# Mutating a nanobody against CcmA

The target is the cell shape determination protein CcmA from Bacteroidota.

Target sequence: MAKQNTRTFGETPDQAINILGEGTLIKGDISASSDIRIDGQLVGNLEAKGRVVIGPKGKIDGKVKCNNVEIAGFIKGKVYVDELLNMKASAKIEGDIVAGKLAVEPGATFTGTCAMGAASAPAKEDAKEKTLYNEKN

Starting nanobody, numbered sequentially along its chain: EVKLVESGGGLVQPGGSLRLSCAASGSVSGFYDMGWYRQTPGKQRDLVADIFVTGSINYGDSVKGRFTISRDNTKNTVYLQMNSLKPEDTAVYYCYGIDRRLRDYWGQGTQVTVSS

Computed backbone of the complex, before any changes:
Amino acid sequence: MAKQNTRTFGETPDQAINILGEGTLIKGDISASSDIRIDGQLVGNLEAKGRVVIGPKGKIDGKVKCNNVEIAGFIKGKVYVDELLNMKASAKIEGDIVAGKLAVEPGATFTGTCAMGAASAPAKEDAKEKTLYNEKN
Amino acid sequence: EVKLVESGGGLVQPGGSLRLSCAASGSVSGFYDMGWYRQTPGKQRDLVADIFVTGSINYGDSVKGRFTISRDNTKNTVYLQMNSLKPEDTAVYYCYGIDRRLRDYWGQGTQVTVSS
Repeated sequence: MAKQNTRTFGETPDQAINILGEGTLIKGDISASSDIRIDGQLVGNLEAKGRVVIGPKGKIDGKVKCNNVEIAGFIKGKVYVDELLNMKASAKIEGDIVAGKLAVEPGATFTGTCAMGAASAPAKEDAKEKTLYNEKN
Repeated sequence: EVKLVESGGGLVQPGGSLRLSCAASGSVSGFYDMGWYRQTPGKQRDLVADIFVTGSINYGDSVKGRFTISRDNTKNTVYLQMNSLKPEDTAVYYCYGIDRRLRDYWGQGTQVTVSS
């Protein structure tokens, strides 16, 4: 319940938003059924069914599984993205990536390995299964 | 129905070697990750080693230099060569995988016992 004294962050201000604020450290796993923004630190795994945003000061050391992610901060580990992985100019990733699509703004850095597009599941069978999970697209 | 099936566990003397194998049975689109975790009673599962679809490998600190992980993507099979075994390596070893739909799979586990 993060509604009191909240300011609009520009994502989806009229929906529930999960936020890990700057200065917070979690050692463990986060599972979110909706959108989540990370401005603090996570040592562990993040799985979100919605959109993930890693703010400029956000840091994750571990595995990230999501449908779409926008990264302006730092990730060390493995990133598994069904659709779009979007690296903003301040983004830094160290590790391994699988994504449907990868967008990279000038200034972003990446050290590691990446598999995209061709790593997706077979279109016919997986398309039906993905449609059941991802109605927004 | 996809299942991960481990083999190769058993009893071995300190300093000895074992080779674990894990194969996916059933129809599977492939794995982004395959690897091994281990667990002793009363503790959490710890990463032993994993290998990514790109060939990138990670080892747990306690096994680095002694264990070697490899995979055969055509057979959806992962291997763990365990050398210079110590009593501290005694645990149940679980095969682990993440498929292309990001679903987690765990094997039933195989016991490795290093007698002191």

All structures and binding effects here are computed, not measured.

## Mutant 1

Problem: What is the binding outcome of p.Phe52Trp, p.Asn58Tyr and p.Arg100Tyr?

Solution: A large predicted reduction, with no reliable binding pose. In the template, initially the starting nanobody, Phe52 of CDR2 rests against target strand residues Lys78, Tyr80, Asp96, Ile97 and Val98. Binder Asn58 and Arg100 only graze the target. Tryptophan may be too bulky here, but the mutations are not tested separately.

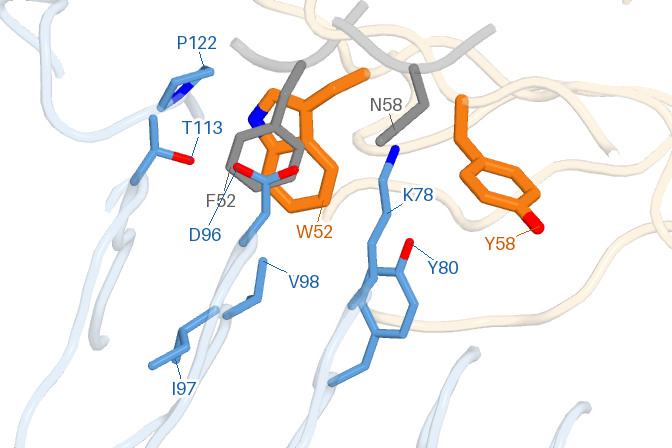
p.Phe52Trp and p.Asn58Tyr near target Lys78, Tyr80 and Val98, with old side chains gray, new ones orange and target residues blue. In every panel, a dashed line is a polar contact in that particular model; the text follows the consensus of the predictions, so the two can differ.

## Mutant 2

Problem: Do p.Ser29Trp and p.Phe52Thr reduce how well the binder holds on?

Solution: Yes, the predicted hold is greatly reduced, and no dependable pose emerges. Binder Ser29 in CDR1 has no lasting contact to lose, so suspicion falls on threonine, which offers much less packing surface than Phe52.

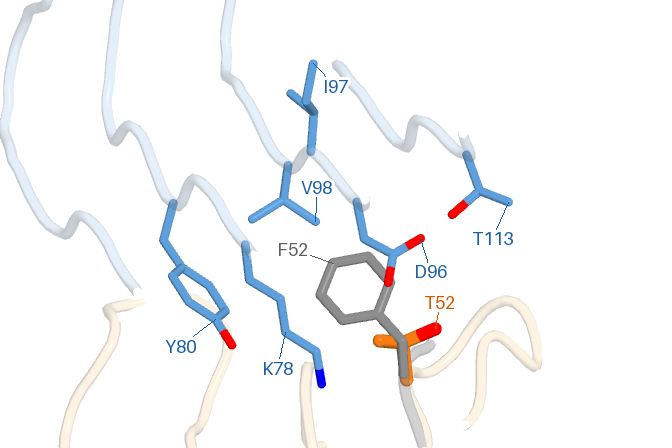
p.Phe52Thr, overlaid on the template's pose, near target Tyr80 and Val98.

## Mutant 3

Problem: How should p.Tyr32Phe, p.Asp33Tyr and p.Phe52Ile compare with the template?

Solution: Binding is likely much impaired, with the pose unresolved. In the template's CDR1, Tyr32 packs against target Tyr80, Val98 and Ala119 and hydrogen-bonds to the Ala119 backbone. Binder Asp33 forms a salt bridge with target Lys78 and a hydrogen bond with Tyr80. The mutant gives up a hydroxyl, a charge and the Phe52 ring together.

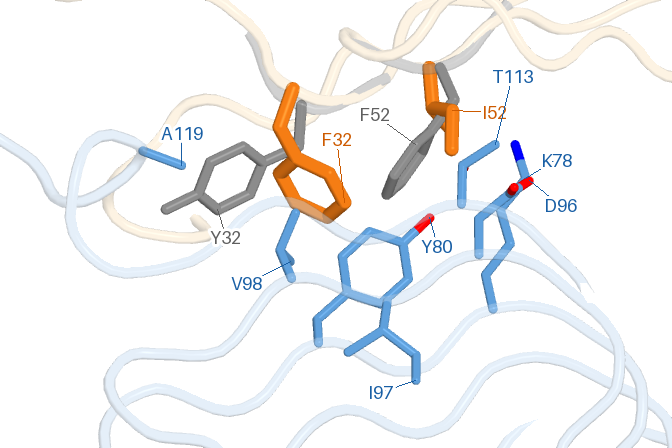
p.Tyr32Phe and p.Phe52Ile, overlaid on the template's pose, near target Tyr80, Val98 and Ala119.

## Mutant 4

Problem: Would p.Phe52Met and p.Arg100Gln tighten or loosen the grip?

Solution: Loosen it greatly, by prediction, leaving no credible pose. Binder Arg100 in CDR3 merely brushes target Ala118, Ala119 and Ala121. Methionine keeps position 52 hydrophobic, so its flat, rigid ring may matter too.

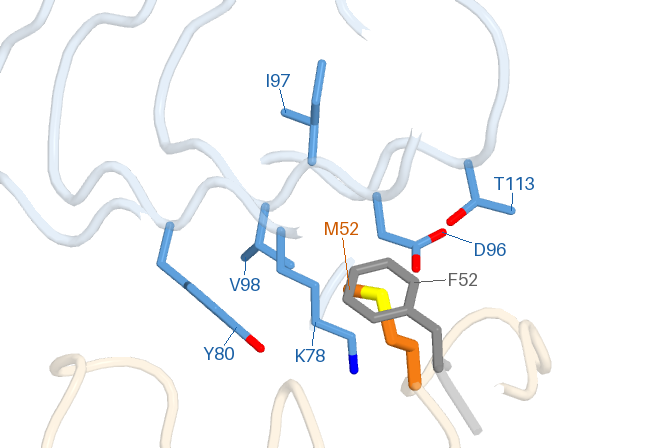
p.Phe52Met near target Lys78, Tyr80 and Val98.

## Mutant 5

Problem: What is the binding outcome of p.Phe52His, p.Asn58Trp and p.Leu102Asn?

Solution: A large computed reduction, without a trustworthy pose. The template's Leu102 lies against target Lys65 and Tyr80. Both it and Phe52 become more polar, which plausibly undermines packing around that tyrosine.

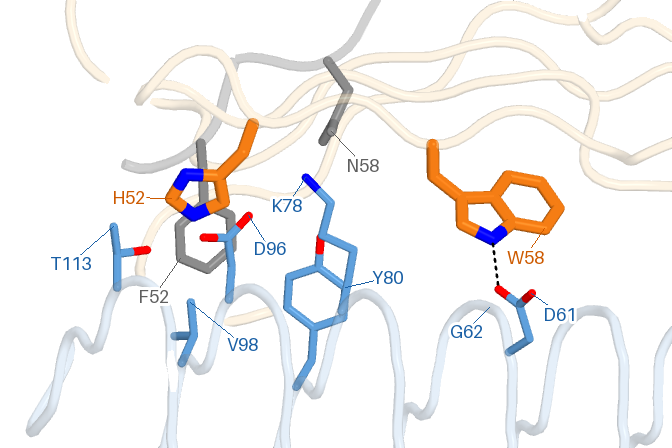
p.Phe52His and p.Asn58Trp near target Lys78, Tyr80 and Asp96.

## Mutant 6

Problem: Do p.Tyr32Thr and p.Arg101Val weaken the hold?

Solution: Yes, the modelled hold is far weaker and the pose uncertain, even with Phe52 intact. Binder Arg101 has no regular partner, so the likelier cause is that threonine cannot match Tyr32's reach across target Tyr80, Val98 and Ala119.

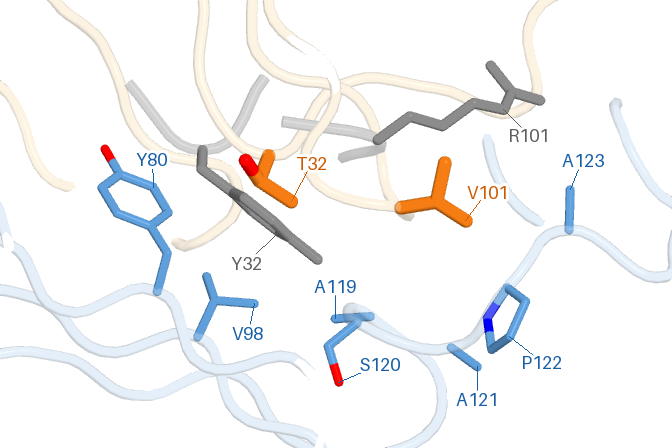
p.Tyr32Thr and p.Arg101Val near target Tyr80, Val98 and Ala119.

## Mutant 7

Problem: What is expected of p.Asp33Tyr, p.Phe52His and p.Arg101His relative to the template?

Solution: Binding is likely much impaired, and the model finds no convincing pose. Tyrosine cannot replace Asp33's salt bridge to target Lys78, and histidine alters the ring that packs against the same lysine. Either could be responsible.

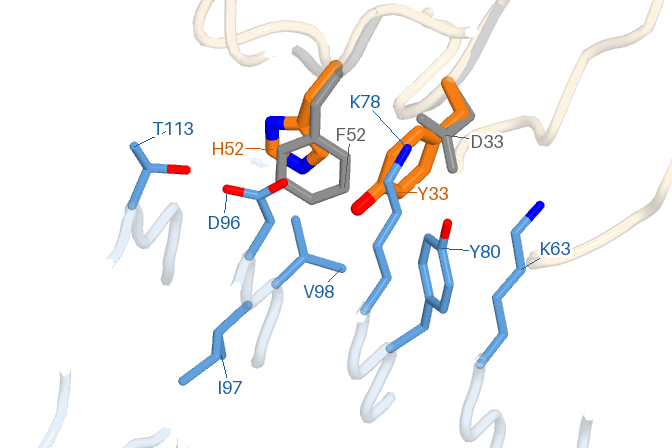
p.Phe52His and p.Asp33Tyr, overlaid on the template's pose, near target Lys78 and Tyr80.

## Mutant 8

Problem: Would p.Asp99Ser, p.Arg101Leu and p.Arg103Asn tighten or loosen the grip?

Solution: Tighten it, by prediction, and this mutant becomes the template. None of these CDR3 positions previously has a steady contact. Now Ser99 hydrogen-bonds to target Glu125, Leu101 packs against Ala123 and Glu125, and Asn103 grazes Glu125 and Lys128. Binder Ser27 and Tyr105 also gain hydrogen bonds, to target Asp126 and Glu125 respectively. Engaging the target's tail probably helps, though no single mutation can be credited.

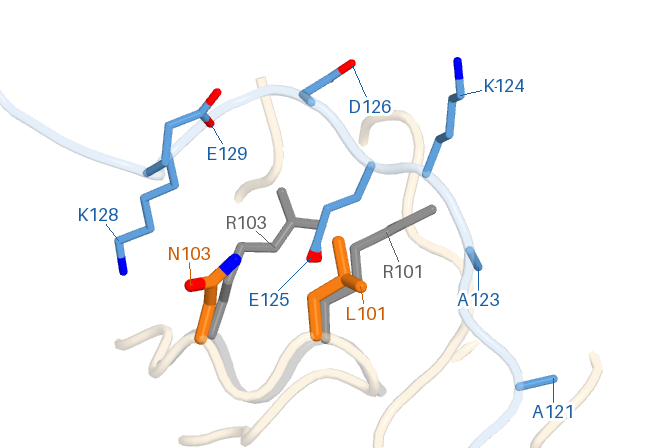
p.Arg101Leu and p.Arg103Asn near target Ala123, Glu125 and Lys128.

## Mutant 9

Problem: What is the binding outcome of p.Asp33Gly, p.Asp50Phe and p.Phe52Ala?

Solution: A large predicted reduction, with no reliable pose. Binder Asp33 and Asp50 both form salt bridges with target Lys78. The mutant removes those charges and the Phe52 ring, presumably stripping the lysine of its partners.

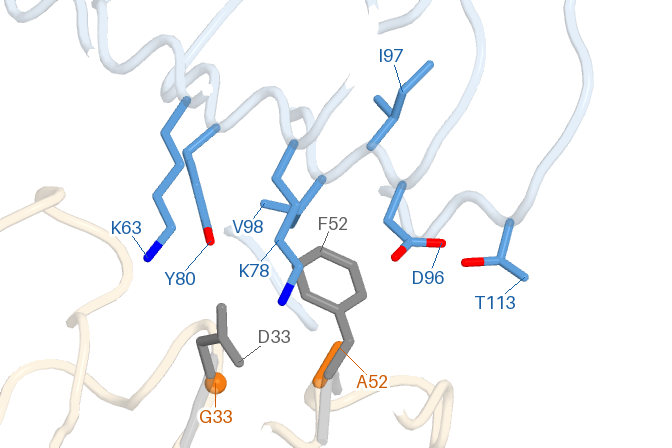
p.Phe52Ala and p.Asp33Gly, overlaid on the template's pose, near target Lys78 and Tyr80.

## Mutant 10

Problem: Do p.Val53Asn and p.Ile98Val reduce the hold?

Solution: Yes, sharply in the prediction, and the pose is unresolved. Binder Ile98 packs against target Lys63, Lys65 and Tyr80, while Val53 just brushes Ala115. Shortening the former or making the latter polar may spoil the fit.

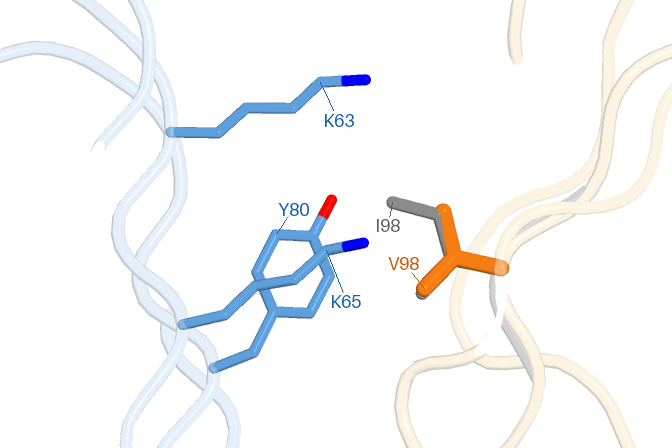
p.Ile98Val, overlaid on the template's pose, near target Lys63, Lys65 and Tyr80.

## Mutant 11

Problem: How should p.Val28Ile and p.Asn58Ser compare with the template?

Solution: Binding is likely improved, and both mutations are carried forward. Binder Ile28 packs against target Glu125 as valine does, while Ser58 gives up a faint touch on Lys78. Binder Ser29 gains a hydrogen bond to the target Lys124 backbone and Arg100 packs against Ala123, although Thr54 leaves Cys114. The benefit may therefore be indirect.

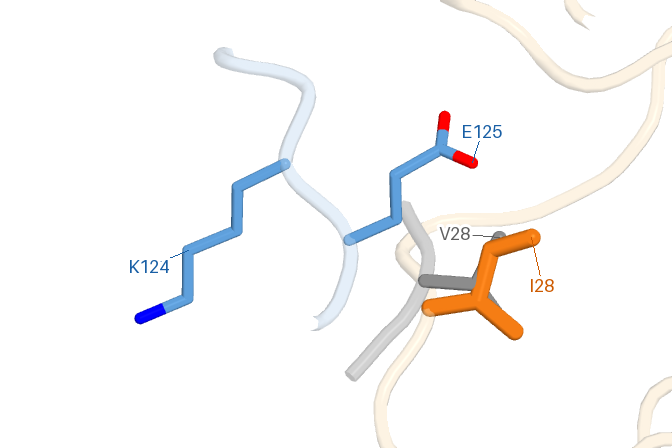
p.Val28Ile near target Lys124 and Glu125.

## Mutant 12

Problem: Would p.Met34Leu, p.Tyr96Phe and p.Leu102Pro tighten or loosen the grip?

Solution: Tighten it, the model predicts, giving a new template with a shifted pose. The mutated sites do not explain this. Binder position 34 has no steady contact either way, Phe96 loses the hydrogen bond to target Lys63, and Pro102 loses packing against Lys65 and Tyr80 and a backbone hydrogen bond to Lys65.

Elsewhere, binder Tyr32 now hydrogen-bonds to target Asp82, framework Tyr37 does so to Lys63, and Val53 packs against Val98. Binder Ser27 and Ile28 release the target's tail. Proline restricts the backbone and may reshape CDR3, but its effect is not isolated.

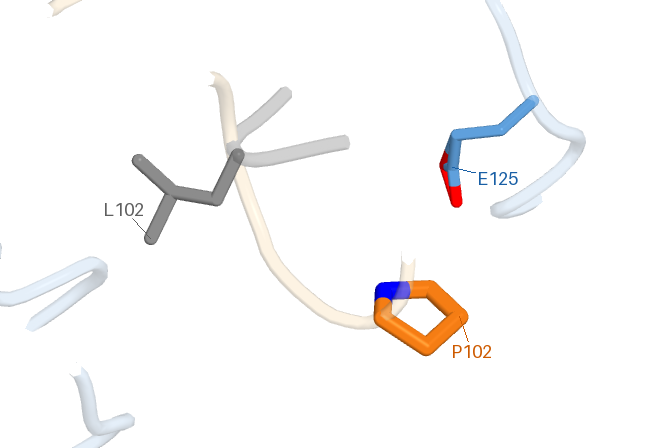
p.Leu102Pro and target Glu125, with the previous binder overlaid on the mutant's pose.

## Mutant 13

Problem: What is the binding outcome of p.Thr54Tyr, p.Leu101Arg and p.Pro102Asn?

Solution: A large computed reduction, with no dependable pose. The template's Thr54 hydrogen-bonds to target Thr113 and packs against Thr113 through Ala115. Its Leu101 now lies against target Glu47, Lys65, Cys66 and Asn67. Tyrosine may crowd the first site, and arginine brings positive charge toward Lys65.

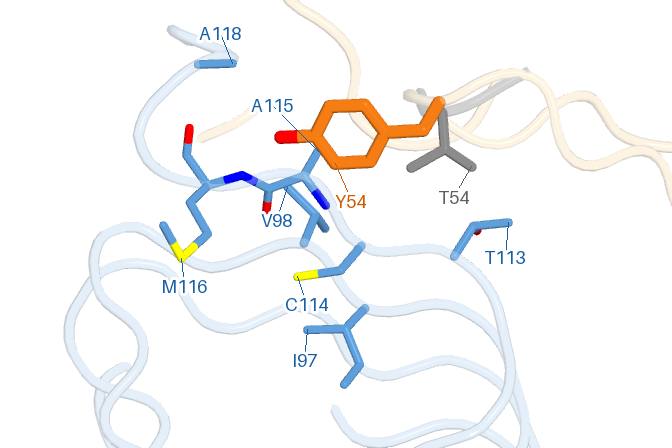
p.Thr54Tyr, overlaid on the template's pose, near target Thr113, Cys114 and Ala115.

## Mutant 14

Problem: Do p.Phe52Tyr, p.Pro102Ala and p.Asp104Asn weaken the hold?

Solution: Yes, the expected hold is far weaker and the pose uncertain. Neutralizing binder Asp104 removes a like charge near target Glu47 but sacrifices a salt bridge with Lys65. The added hydroxyl at position 52, or the lost rigidity of Pro102, could also contribute.

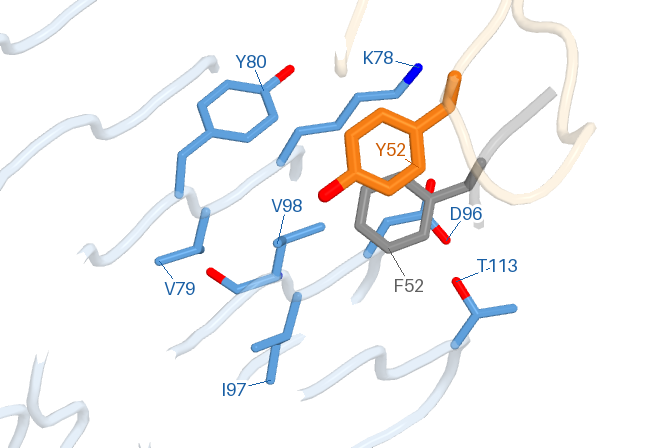
p.Phe52Tyr near target Lys78, Tyr80 and Asp96.

## Mutant 15

Problem: What is expected of p.Phe31Met, p.Thr54His and p.Tyr105Trp relative to the template?

Solution: Binding is likely much impaired, and the pose moves. Binder Met31 loses Phe31's packing against target Pro122. His54 touches target Ala115 and Pro122 but forfeits the hydrogen bond to Thr113, again suggesting that a ring suits this site poorly. Binder position 105 stays out of steady contact.

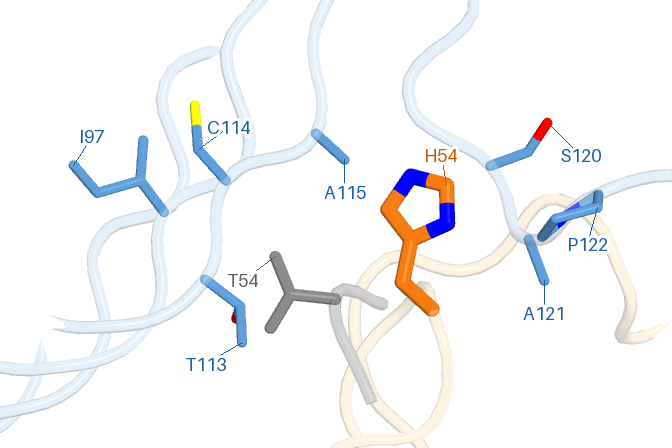
p.Thr54His near target Thr113, Ala115 and Pro122.

## Mutant 16

Problem: Would p.Tyr32Ser and p.Asn103Tyr tighten or loosen the grip?

Solution: Loosen it greatly, by prediction. Binder Ser32 still touches target Tyr80 but, probably being too short, loses Val98 and the hydrogen bond to Asp82. Binder Tyr103 lacks Asn103's backbone hydrogen bond to target Lys65, and Arg100 loses its bond to the Asp82 backbone.

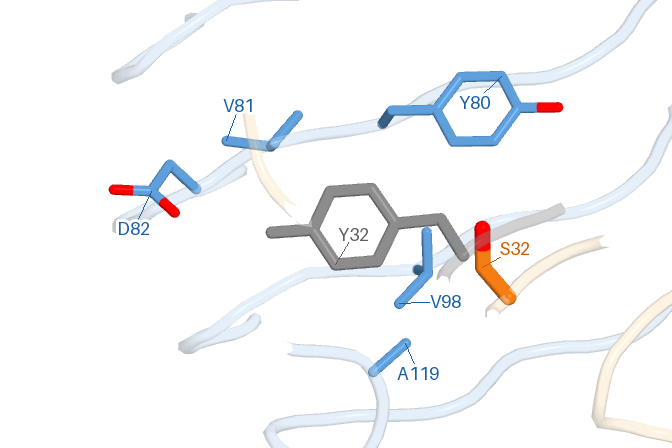
p.Tyr32Ser near target Tyr80, Asp82 and Val98.

## Mutant 17

Problem: What is the binding outcome of p.Ser99Asp, p.Leu101Asn and p.Pro102Phe?

Solution: A large predicted reduction, with an altered pose. Binder Phe102 gains packing against target Tyr80, Val81, Asp82 and Val98 and a backbone hydrogen bond to Lys65. However, Asp99 loses its backbone bond to target Lys65, and Asn101 keeps none of leucine's contacts. Binder Tyr32 lets go of target Tyr80 and Asp82, and Asp33 loses its Lys78 salt bridge. The new ring seems to compete with established contacts.

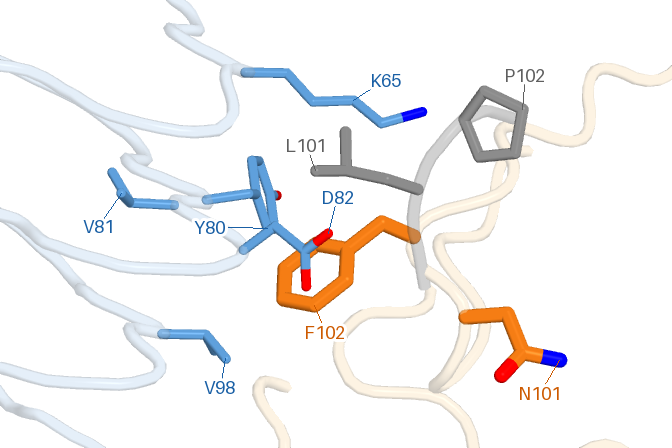
p.Leu101Asn and p.Pro102Phe near target Lys65, Tyr80 and Asp82, with the template overlaid on the mutant's pose.

## What the predictions favor

The best design is mutant 12, which also carries the mutations of mutants 8 and 11. Its predicted binding is far better than the starting nanobody's, and its interface is modelled with confidence.

Final sequence: EVKLVESGGGLVQPGGSLRLSCAASGSISGFYDLGWYRQTPGKQRDLVADIFVTGSISYGDSVKGRFTISRDNTKNTVYLQMNSLKPEDTAVYYCFGISRLPNDYWGQGTQVTVSS

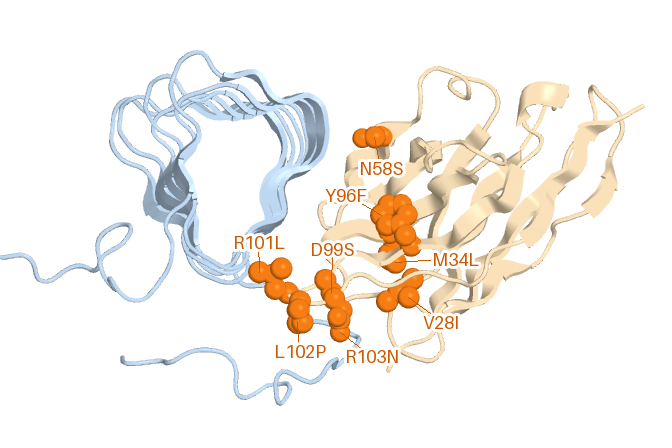
The final complex, with the target pale blue, the binder pale orange and side chains that differ from the start as orange spheres.

The predictions favor covering target Tyr80 and Val98 with the binder's aromatic Phe52 and Tyr32, with hydrophobic Ile98 also against Tyr80. Every mutant replacing one of these fares far worse, though always alongside other mutations. The target's lysines suit acidic partners: binder Asp33 and Asp50 for Lys78, and Asp104 for Lys65.

Small hydroxyl side chains fit the margins, with binder Thr54, Ser56 and Ser58 hydrogen-bonding to target Thr113, Asp96 and Lys78 respectively. In CDR3, the favored arrangement has a packed Leu101, a proline at 102, and backbone hydrogen bonds from Ser99 and Asn103 to target Lys65.

The predictions argue against rings at binder position 54, short side chains at 32, removing those acidic residues, and adding new contacts at the expense of the core around target Lys78 and Tyr80.